# Mutating a minibinder against 5-formyltetrahydrofolate cyclo-ligase

The target is 5-formyltetrahydrofolate cyclo-ligase, an enzyme of folate metabolism, from Emcibacteraceae.

Target sequence: MTTKKQLRTELAAHRLELKEQCGEDAARRVASQLLLLPELEEADIVAGYHTLGSELDCLVSLSALHAAHFRVALPVIVARDHALKFREWDMVHPLEDGGHGTRQPDHRCHEVMPDVMLVPLLAFDGDGHRLGYGGGFYDRTLHAYRSQNEELLTIGLAFEGQRRDDVFADVHDQPLDMIITEEKIYRFDD

Starting binder, 66 residues: RRRRSRRERRRRFFAFLAEVFGFNLEAFIEELLDPLENQELSPRRRERIISVIILLLEMQEEQEQQ

Computed backbone of the complex, before any changes:
């Protein structure tokens, strides 16, 4: 059996191949689908991620949403064992080094509670489970934010080729409400 | 004194967006025009789509003038 560490390495390599094949087209199509989502009709603040490596490029979506007059936010690492917090970003002010290879809004940007959270992933299944990077940041974040805001909408952004039959989810892992790929919108039950 | 002009700030913002969106602005514009013409959108979503299209057109014009 492949360990989870080995699986993450293989899936990251696969995601890179997908990004090299169709990354710009995929990011554009995902941004278009987000702009058209009825679920965002009354949303105000969308938190995304500053794209790392082979991730589906979230900056395309955030830039489009910002142009559409959404407020946008990026995650801020508080500590290794803590949920992420989010600071609003105007797409212009320079970002600071957040550690772990991340970029984040500095202390001058105020903390916000997002209505929508865009989530990166290595793989997903047909039930809305995802395989993340192993640091637990998003699982802790989803748990914490859902406890405070039952109206939070969580959307994974991925290439369609990241879909698998099994992502080996823990029974207590936090599933997503939706996943959007360049080909399809997945909506999951309660 | 170290403040940047409005034009220089706009130019830097568009340079950032050009890196983000890449070279295929026309495909994005076409994808967004289709629902405006062919779908029943709420007034709010229609206004959002129009705002994005306007930005993409401004970026396209800026690239042509360099």
């Amino acid at each position: 059996m492949t360990t989870k560490k080995q699986l993450r390495t293989e899936l990251a390599a696969h995601r890179l191949e997908l990004k090299e094949q169709c990354g710009e087209d995929a990011a554009r199509r995902v941004a278009s689908q987000l702009l058209l989502l009825p679920e965002l009709e009354e949303a105000d603040i969308v938190a995304g991620y500053h794209t790392l490596g082979s991730e589906l490029d979230c900056l395309v979506s955030l830039s489009a949403l910002h142009a559409a007059h959404f407020r946008v936010a990026l995650p801020v690492i508080v500590a290794r064992d803590h949920a992420l917090k989010f600071r609003e970003w105007d797409m212009v002010h320079p970002l600071e080094d957040g550690g772990h290879g991340t970029r984040q809004p500095d202390h001058r940007c105020h903390e916000v509670m997002p209505d929508v959270m865009l989530v990166p992933l290595l793989a997903f299944d047909g039930d809305g489970h995802r395989l993340g990077y192993g640091g637990g940041f998003y699982d802790r974040t989803l748990h914490a934010y859902r406890s405070q805001n039952e109206e939070l909408l969580t959307i994974g952004l991925a290439f369609e080729g990241q879909r698998r039959d099994d992502v080996f989810a823990d029974v207590h892992d936090q599933p997503l409400d939706m996943i959007i790929t360049e080909e399809k919108i997945y909506r999951f039950d309660d | 004194r170290r403040r940047r002009s409005r034009r220089e700030r706009r130019r830097r913002f568009f340079a950032f967006l050009a890196e983000v969106f890449g070279f295929n602005l026309e495909a994005f514009i076409e994808e967004l025009l289709d629902p405006l013409e062919n779908q029943e959108l709420s007034p709010r979503r229609r206004e959002r789509i129009i705002s994005v299209i306007i930005l993409l057109l401004e970026m396209q014009e800026e690239q042509e003038q360099q």

The site is a largely helical surface, with the target's L35, L36, V60 and A67 near the middle. Around them lie its basic R28 and R29, acidic E41 and E42, and a loop bearing M91 and V92. All structures and binding outcomes here are computed, not measured.

Mutations are always in the binder. Each variant is compared with the baseline, the best design so far, which is initially the starting sequence.

## F13A, F23L and V52E

Binder F13 rests on target V92, F23 grazes target E24, and V52 nestles against target L35, A67 and A68. The modelled interface deteriorates sharply, leaving no reliable pose. A carboxylate among those nonpolar side chains is a likely cost, though trimming F13 may contribute.

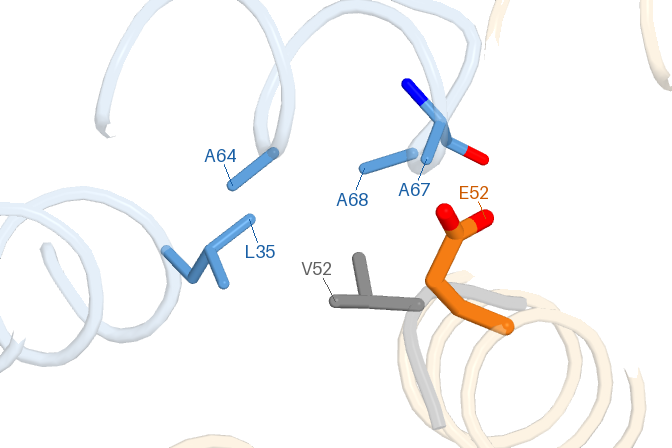
V52E laid onto the earlier design's pose near target L35, A67 and A68, with the old side chain gray, the new one orange and target residues blue. These views use one predicted model apiece and draw its polar contacts as dashes; the description keeps to bonds found in a majority of the models.

## L41A, R44T and V52T

Binder L41 lies on target L36, R44 hydrogen-bonds to the backbone of target E41 and pairs with E42, and V52 occupies its nonpolar patch. This variant is far inferior by the score and cannot be placed confidently. Threonine matches valine's shape but adds a hydroxyl, so lost hydrophobic contact may compound the lost charge.

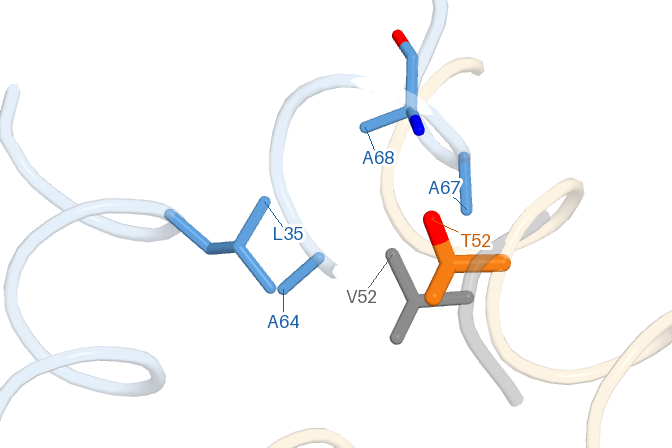
V52T beside target L35, A64, A67 and A68.

## F13L, F16L and R44Q

The binder's F13 and F16 cover target V92 and M91, while R44 forms a salt bridge with target E42. The variant comes out behind in the prediction. Both leucines keep their partners, and Q44 still holds target E41, but the bridge disappears. The missing charge or the smaller hydrophobic surfaces could be responsible.

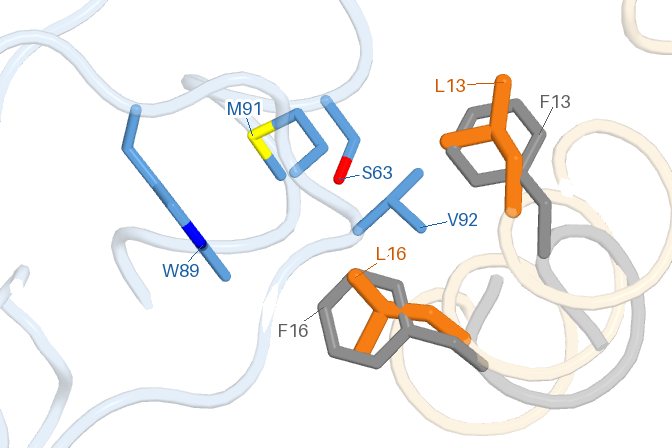
F13L and F16L with target S63, W89, M91 and V92.

## F21H, A27Q and L32S

Binder F21 sits against target V60 and S63, A27 against target R28, and L32 against target S32 and L35. Together these mutations are predicted to weaken binding greatly. The binder adopts a different pose, with H21 making a backbone hydrogen bond to target R29 and neither other new residue in steady contact. Making three nonpolar contacts polar probably undermines the original arrangement.

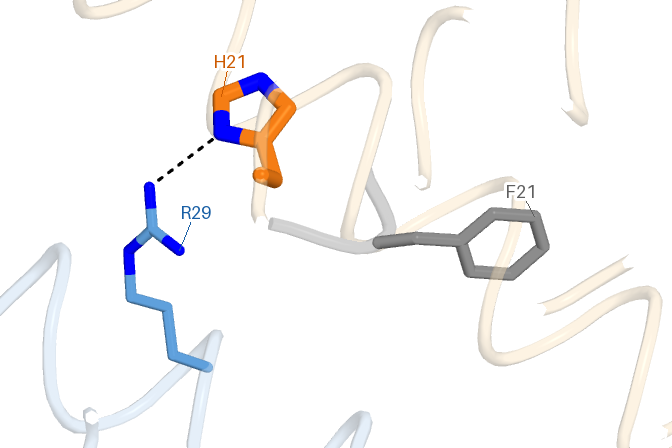
F21H near target R29, with the old binder laid onto the new pose.

## F21R, L32F and R45D

Alongside the nonpolar F21 and L32, this variant changes binder R45, which bonds to the backbone of target L36, touches P38 and pairs with E41. It falls far behind in the prediction, with no dependable pose. Aspartate would face an acid where arginine offered an opposite charge, although the other mutations may also hurt.

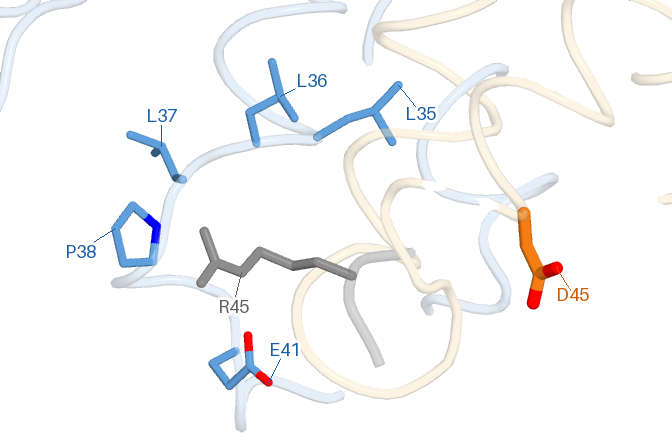
R45D laid onto the earlier design's pose near target L36, P38 and E41.

## E31D, R44Y and I49T

Binder E31 pairs with target R28 and R29 and hydrogen-bonds to S32. R44 engages the target's E41 and E42, and I49 covers its L35 and L36. A much weaker binder is expected, and no convincing complex emerges. Since D31 keeps its charge, the neutral Y44 and more polar T49 seem the likelier causes.

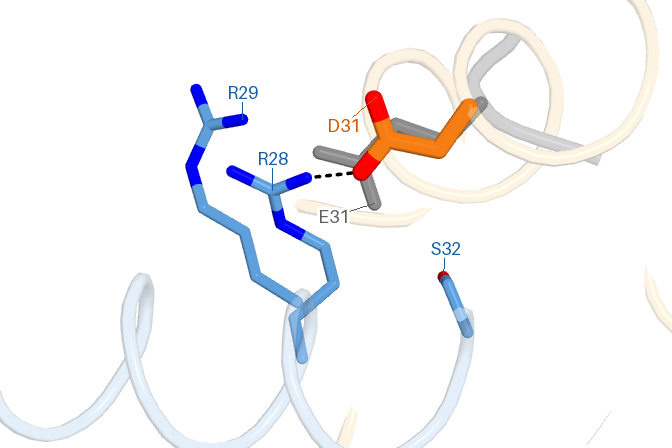
E31D with target R28, R29 and S32.

## L17N, F28L and S51N

Binder L17 only brushes target S63, F28 lies along target R28 and S32, and S51 hydrogen-bonds to target H69. The result is inferior by the score. N17 gains a hydrogen bond to target S63 and N51 keeps the one to H69, but L28 no longer reaches target S32. The added polar contact perhaps fails to repay the lost packing.

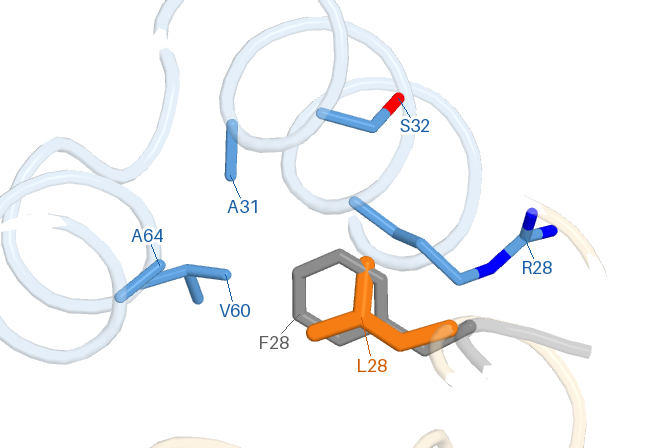
F28L among target R28, A31, S32, V60 and A64.

## F13K, R45W and R48I

Binder F13 contacts target V92, and R45 pairs with target E41. R48 bonds to the backbone of target L40 and E41 while lying against A68 and F70. The modelled interface deteriorates severely, and the binder's placement becomes uncertain. Neither replacement can reproduce arginine's spread of hydrogen bonds, which plausibly matters here.

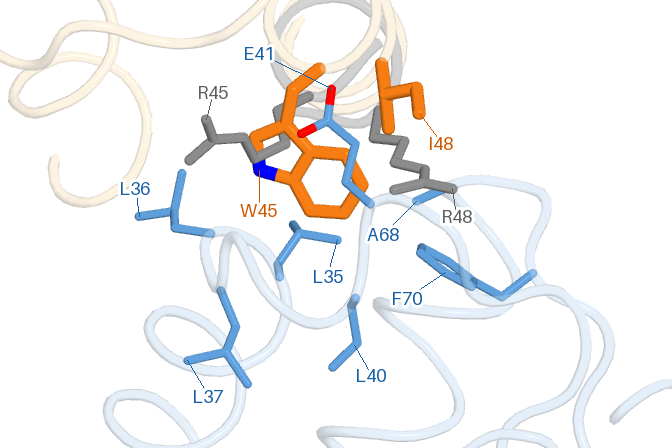
R45W and R48I near target L36, L40, E41, A68 and F70.

## F28Y, E31F and S42R

The binder's F28 and E31 both engage target R28 and S32, and its S42 hydrogen-bonds to target E41. These changes are predicted to weaken binding substantially, and no trustworthy pose remains. Removing the acid opposite the target's arginines is one explanation, but the tyrosine hydroxyl or bulky R42 might also fit poorly.

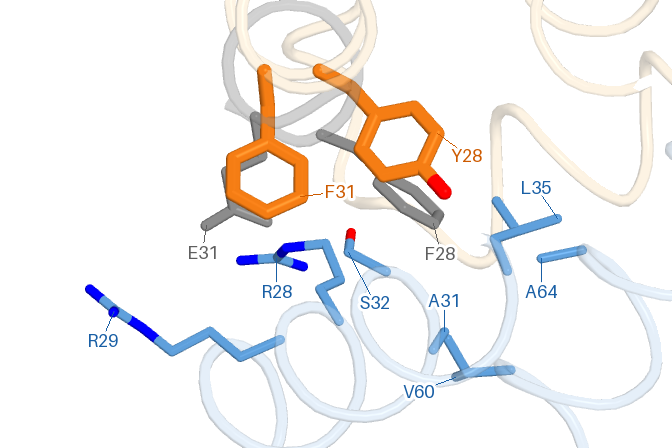
E31F and F28Y near target R28, R29, S32 and L35.

## L17F, E31Q and R44M

Binder L17 is in marginal contact with target S63, while E31 and R44 form salt bridges on opposite sides of the site. The variant comes out well behind in the prediction. F17 settles against target S63 and M44 against target E41, but Q31 merely skims its neighbours. Neutralizing both charges probably outweighs any gain in packing.

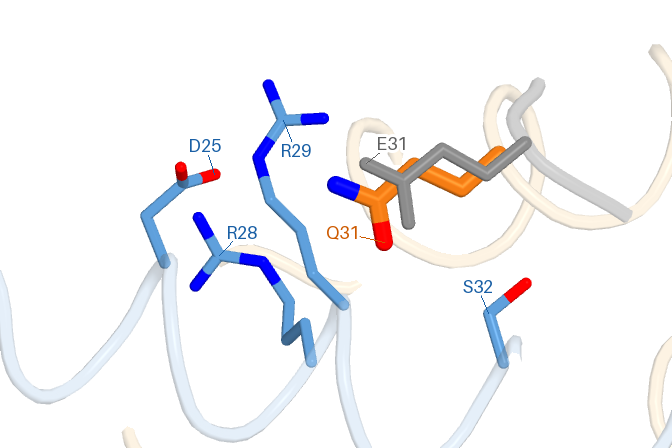
E31Q with target D25, R28, R29 and S32.

## R4Y, F23H and N24G

All three are binder loop positions: R4 has no persistent partner, F23 grazes target E24, and N24 grazes target D25 and R28. The modelled interface improves, and this variant becomes the baseline.

Y4 now lies on target V92 and H93, whereas H23 and G24 make little or no contact. Binder R9 and R12 also reach target V92, and R1 reaches target R108, though S51 loses its bond to target H69. Wider coverage of the target's loop is a plausible reason, but glycine could also ease the binder's turn.

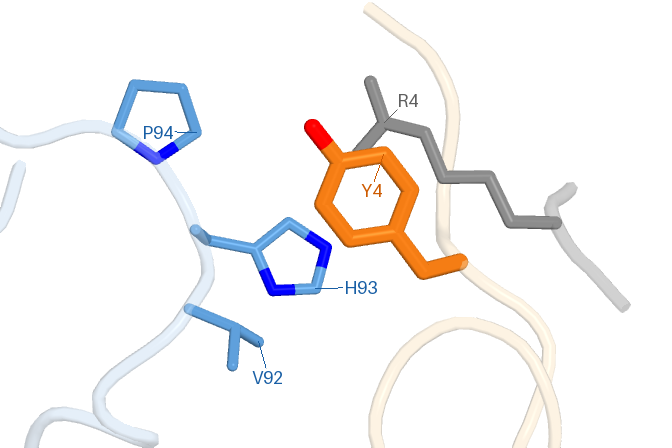
R4Y with target V92, H93 and P94, the old binder laid onto the new pose.

## L17F, F21L and R44K

In the new baseline, L17 still just brushes target S63, F21 rests on target V60, and R44 binds target E41 and E42. This combination is expected to be a stronger binder and is carried forward as the baseline.

F17 spreads across target S63 and A64, L21 touches the target only lightly, and K44 keeps the bridge to target E42. Binder H23 adds a backbone hydrogen bond to target E24. L17F also appeared with E31Q and R44M, so the contrast suggests that its extra packing is useful when the flanking charges survive, though L21 may help accommodate it.

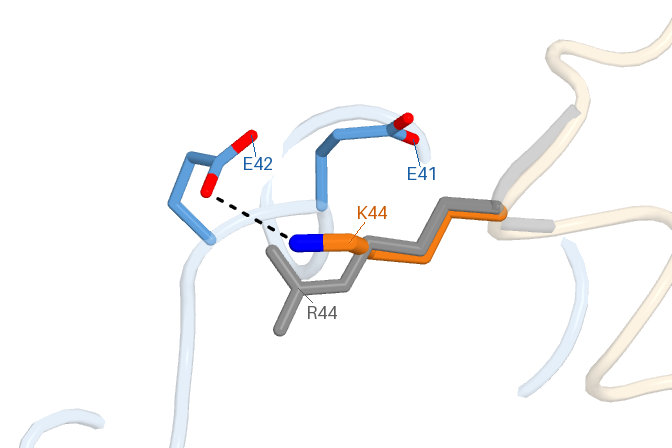
R44K with target E41 and E42.

## R12K, R48Y and I49M

Binder R12 leans on target V92, R48 bonds to the backbone of target L40 and E41, and I49 covers target L35 and L36. The variant is markedly inferior by the score and lacks a credible pose. R48Y is the least conservative change and would probably break those backbone bonds, but it is not tested alone.

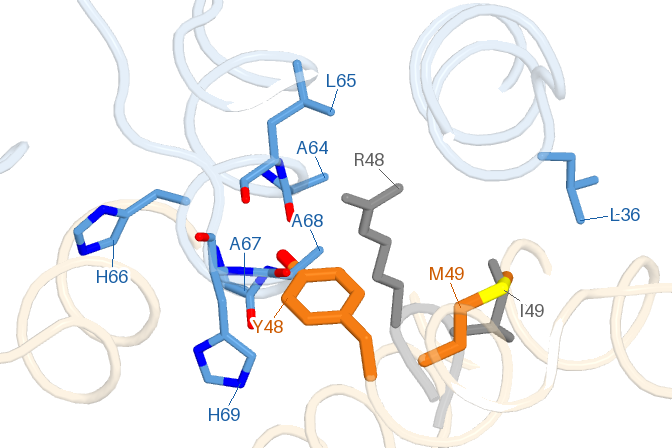
R48Y and I49M laid onto the earlier design's pose near target L36, A67, A68 and H69.

## R1Q, G24E and E31D

Binder R1 touches target R108, G24 skims target E24 and R28, and E31 binds target R28 and S32. The prediction is essentially unchanged, so the baseline stays. Q1 keeps its contact, and D31 preserves both the salt bridge and the hydrogen bond. The binder's new E24 pairs with target R28 but approaches the target's own E24 and D25, so attraction and repulsion may cancel.

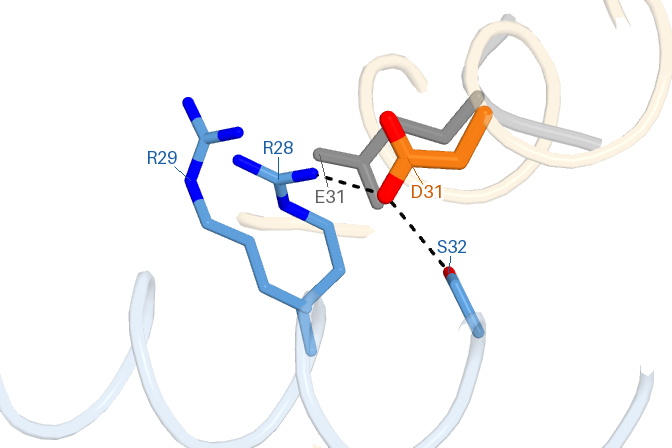
E31D beside target R28, R29 and S32.

## H23Q, E31R and L32F

Binder H23 makes a backbone hydrogen bond to target E24, E31 pairs with target R28, and L32 meets target S32 and L35. The modelled interface deteriorates drastically, with no settled pose. R31 would confront the target's arginines with a like charge, and F32 may be too large for leucine's space.

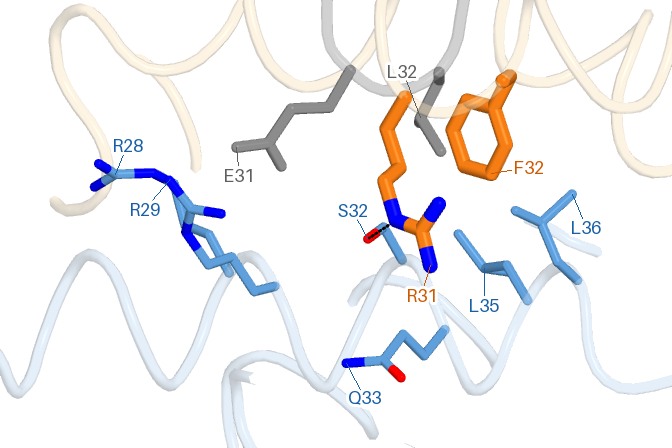
E31R and L32F near target R28, R29, S32 and L35.

## R12Y, R45V and V52Q

Binder R12 contacts target V92, R45 ties together target L36 and E41, and V52 sits on target L35, A67 and A68. A far weaker binder is expected, and its position cannot be assigned reliably. Valine cannot make R45's polar contacts, while glutamine is probably too long and polar for position 52.

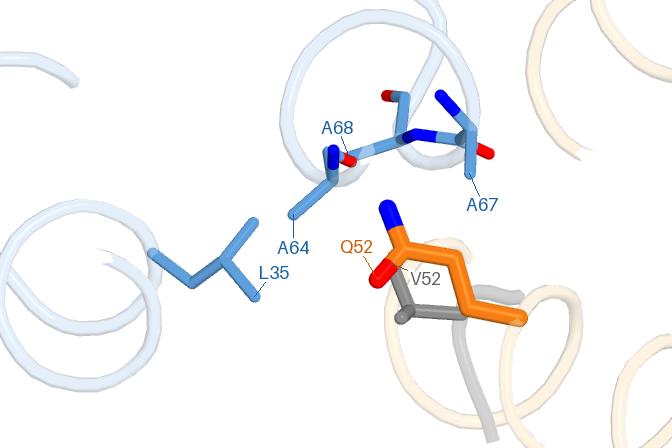
V52Q laid onto the earlier design's pose near target L35, A67 and A68.

## F17E, L41K and L55M

Binder F17 covers target S63 and A64, L41 covers target L36, and L55 covers target A67. The mutations are predicted to weaken binding considerably. E17 hydrogen-bonds to target S63 but leaves A64, K41 has no stable partner, and M55 keeps its contact. Binder F13 also slips off target S63 and H66. As with N17, a hydrogen bond seems a poor exchange for nonpolar surface.

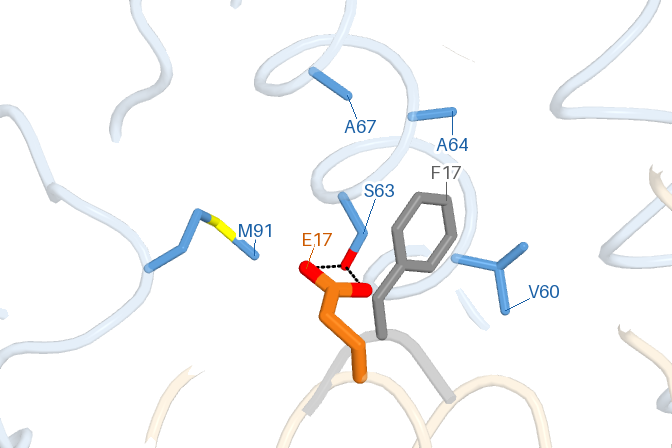
F17E among target V60, S63, A64 and A67.

## What the target asks of a binder

The best design carries R4Y, L17F, F21L, F23H, N24G and R44K. It is far superior to the start by the score, and its interface is predicted with confidence.

Final sequence: RRRYSRRERRRRFFAFFAEVLGHGLEAFIEELLDPLENQELSPKRRERIISVIILLLEMQEEQEQQ

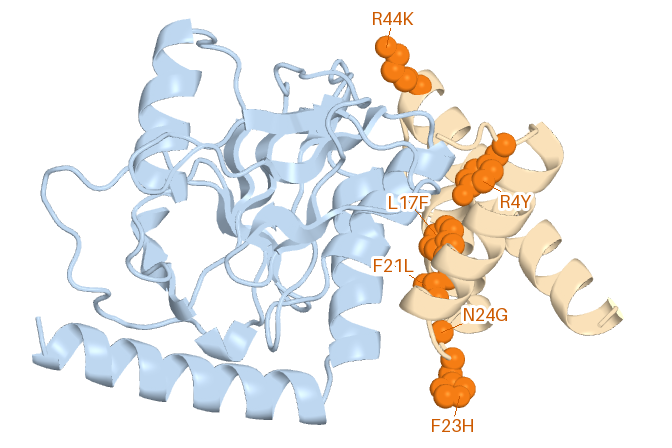
The final complex, with the target pale blue, the binder pale orange and side chains that differ from the start as orange spheres.

Because mutations come in threes, individual preferences remain inferences. The predictions favor a broad hydrophobic centre. Binder aromatics at 13, 16, 17 and 28 cover the target's surface around A31, S63, A64 and M91, with V20 on its L59 and V60. Aliphatic residues at binder positions 32, 41, 49, 52 and 55 cover target L35, L36, A67 and A68. A tyrosine at 4 extends the contact to target H93.

At the edges, the predictions favor complementary charge: an acid at binder position 31 facing target R28, lysine or arginine at 44 facing target E42, and arginines at 45 and 48 for target E41 and the nearby backbone. They argue against neutralizing or reversing those charges, placing polar side chains at 49 or 52, or trading hydrophobic coverage at 17 for a hydrogen bond.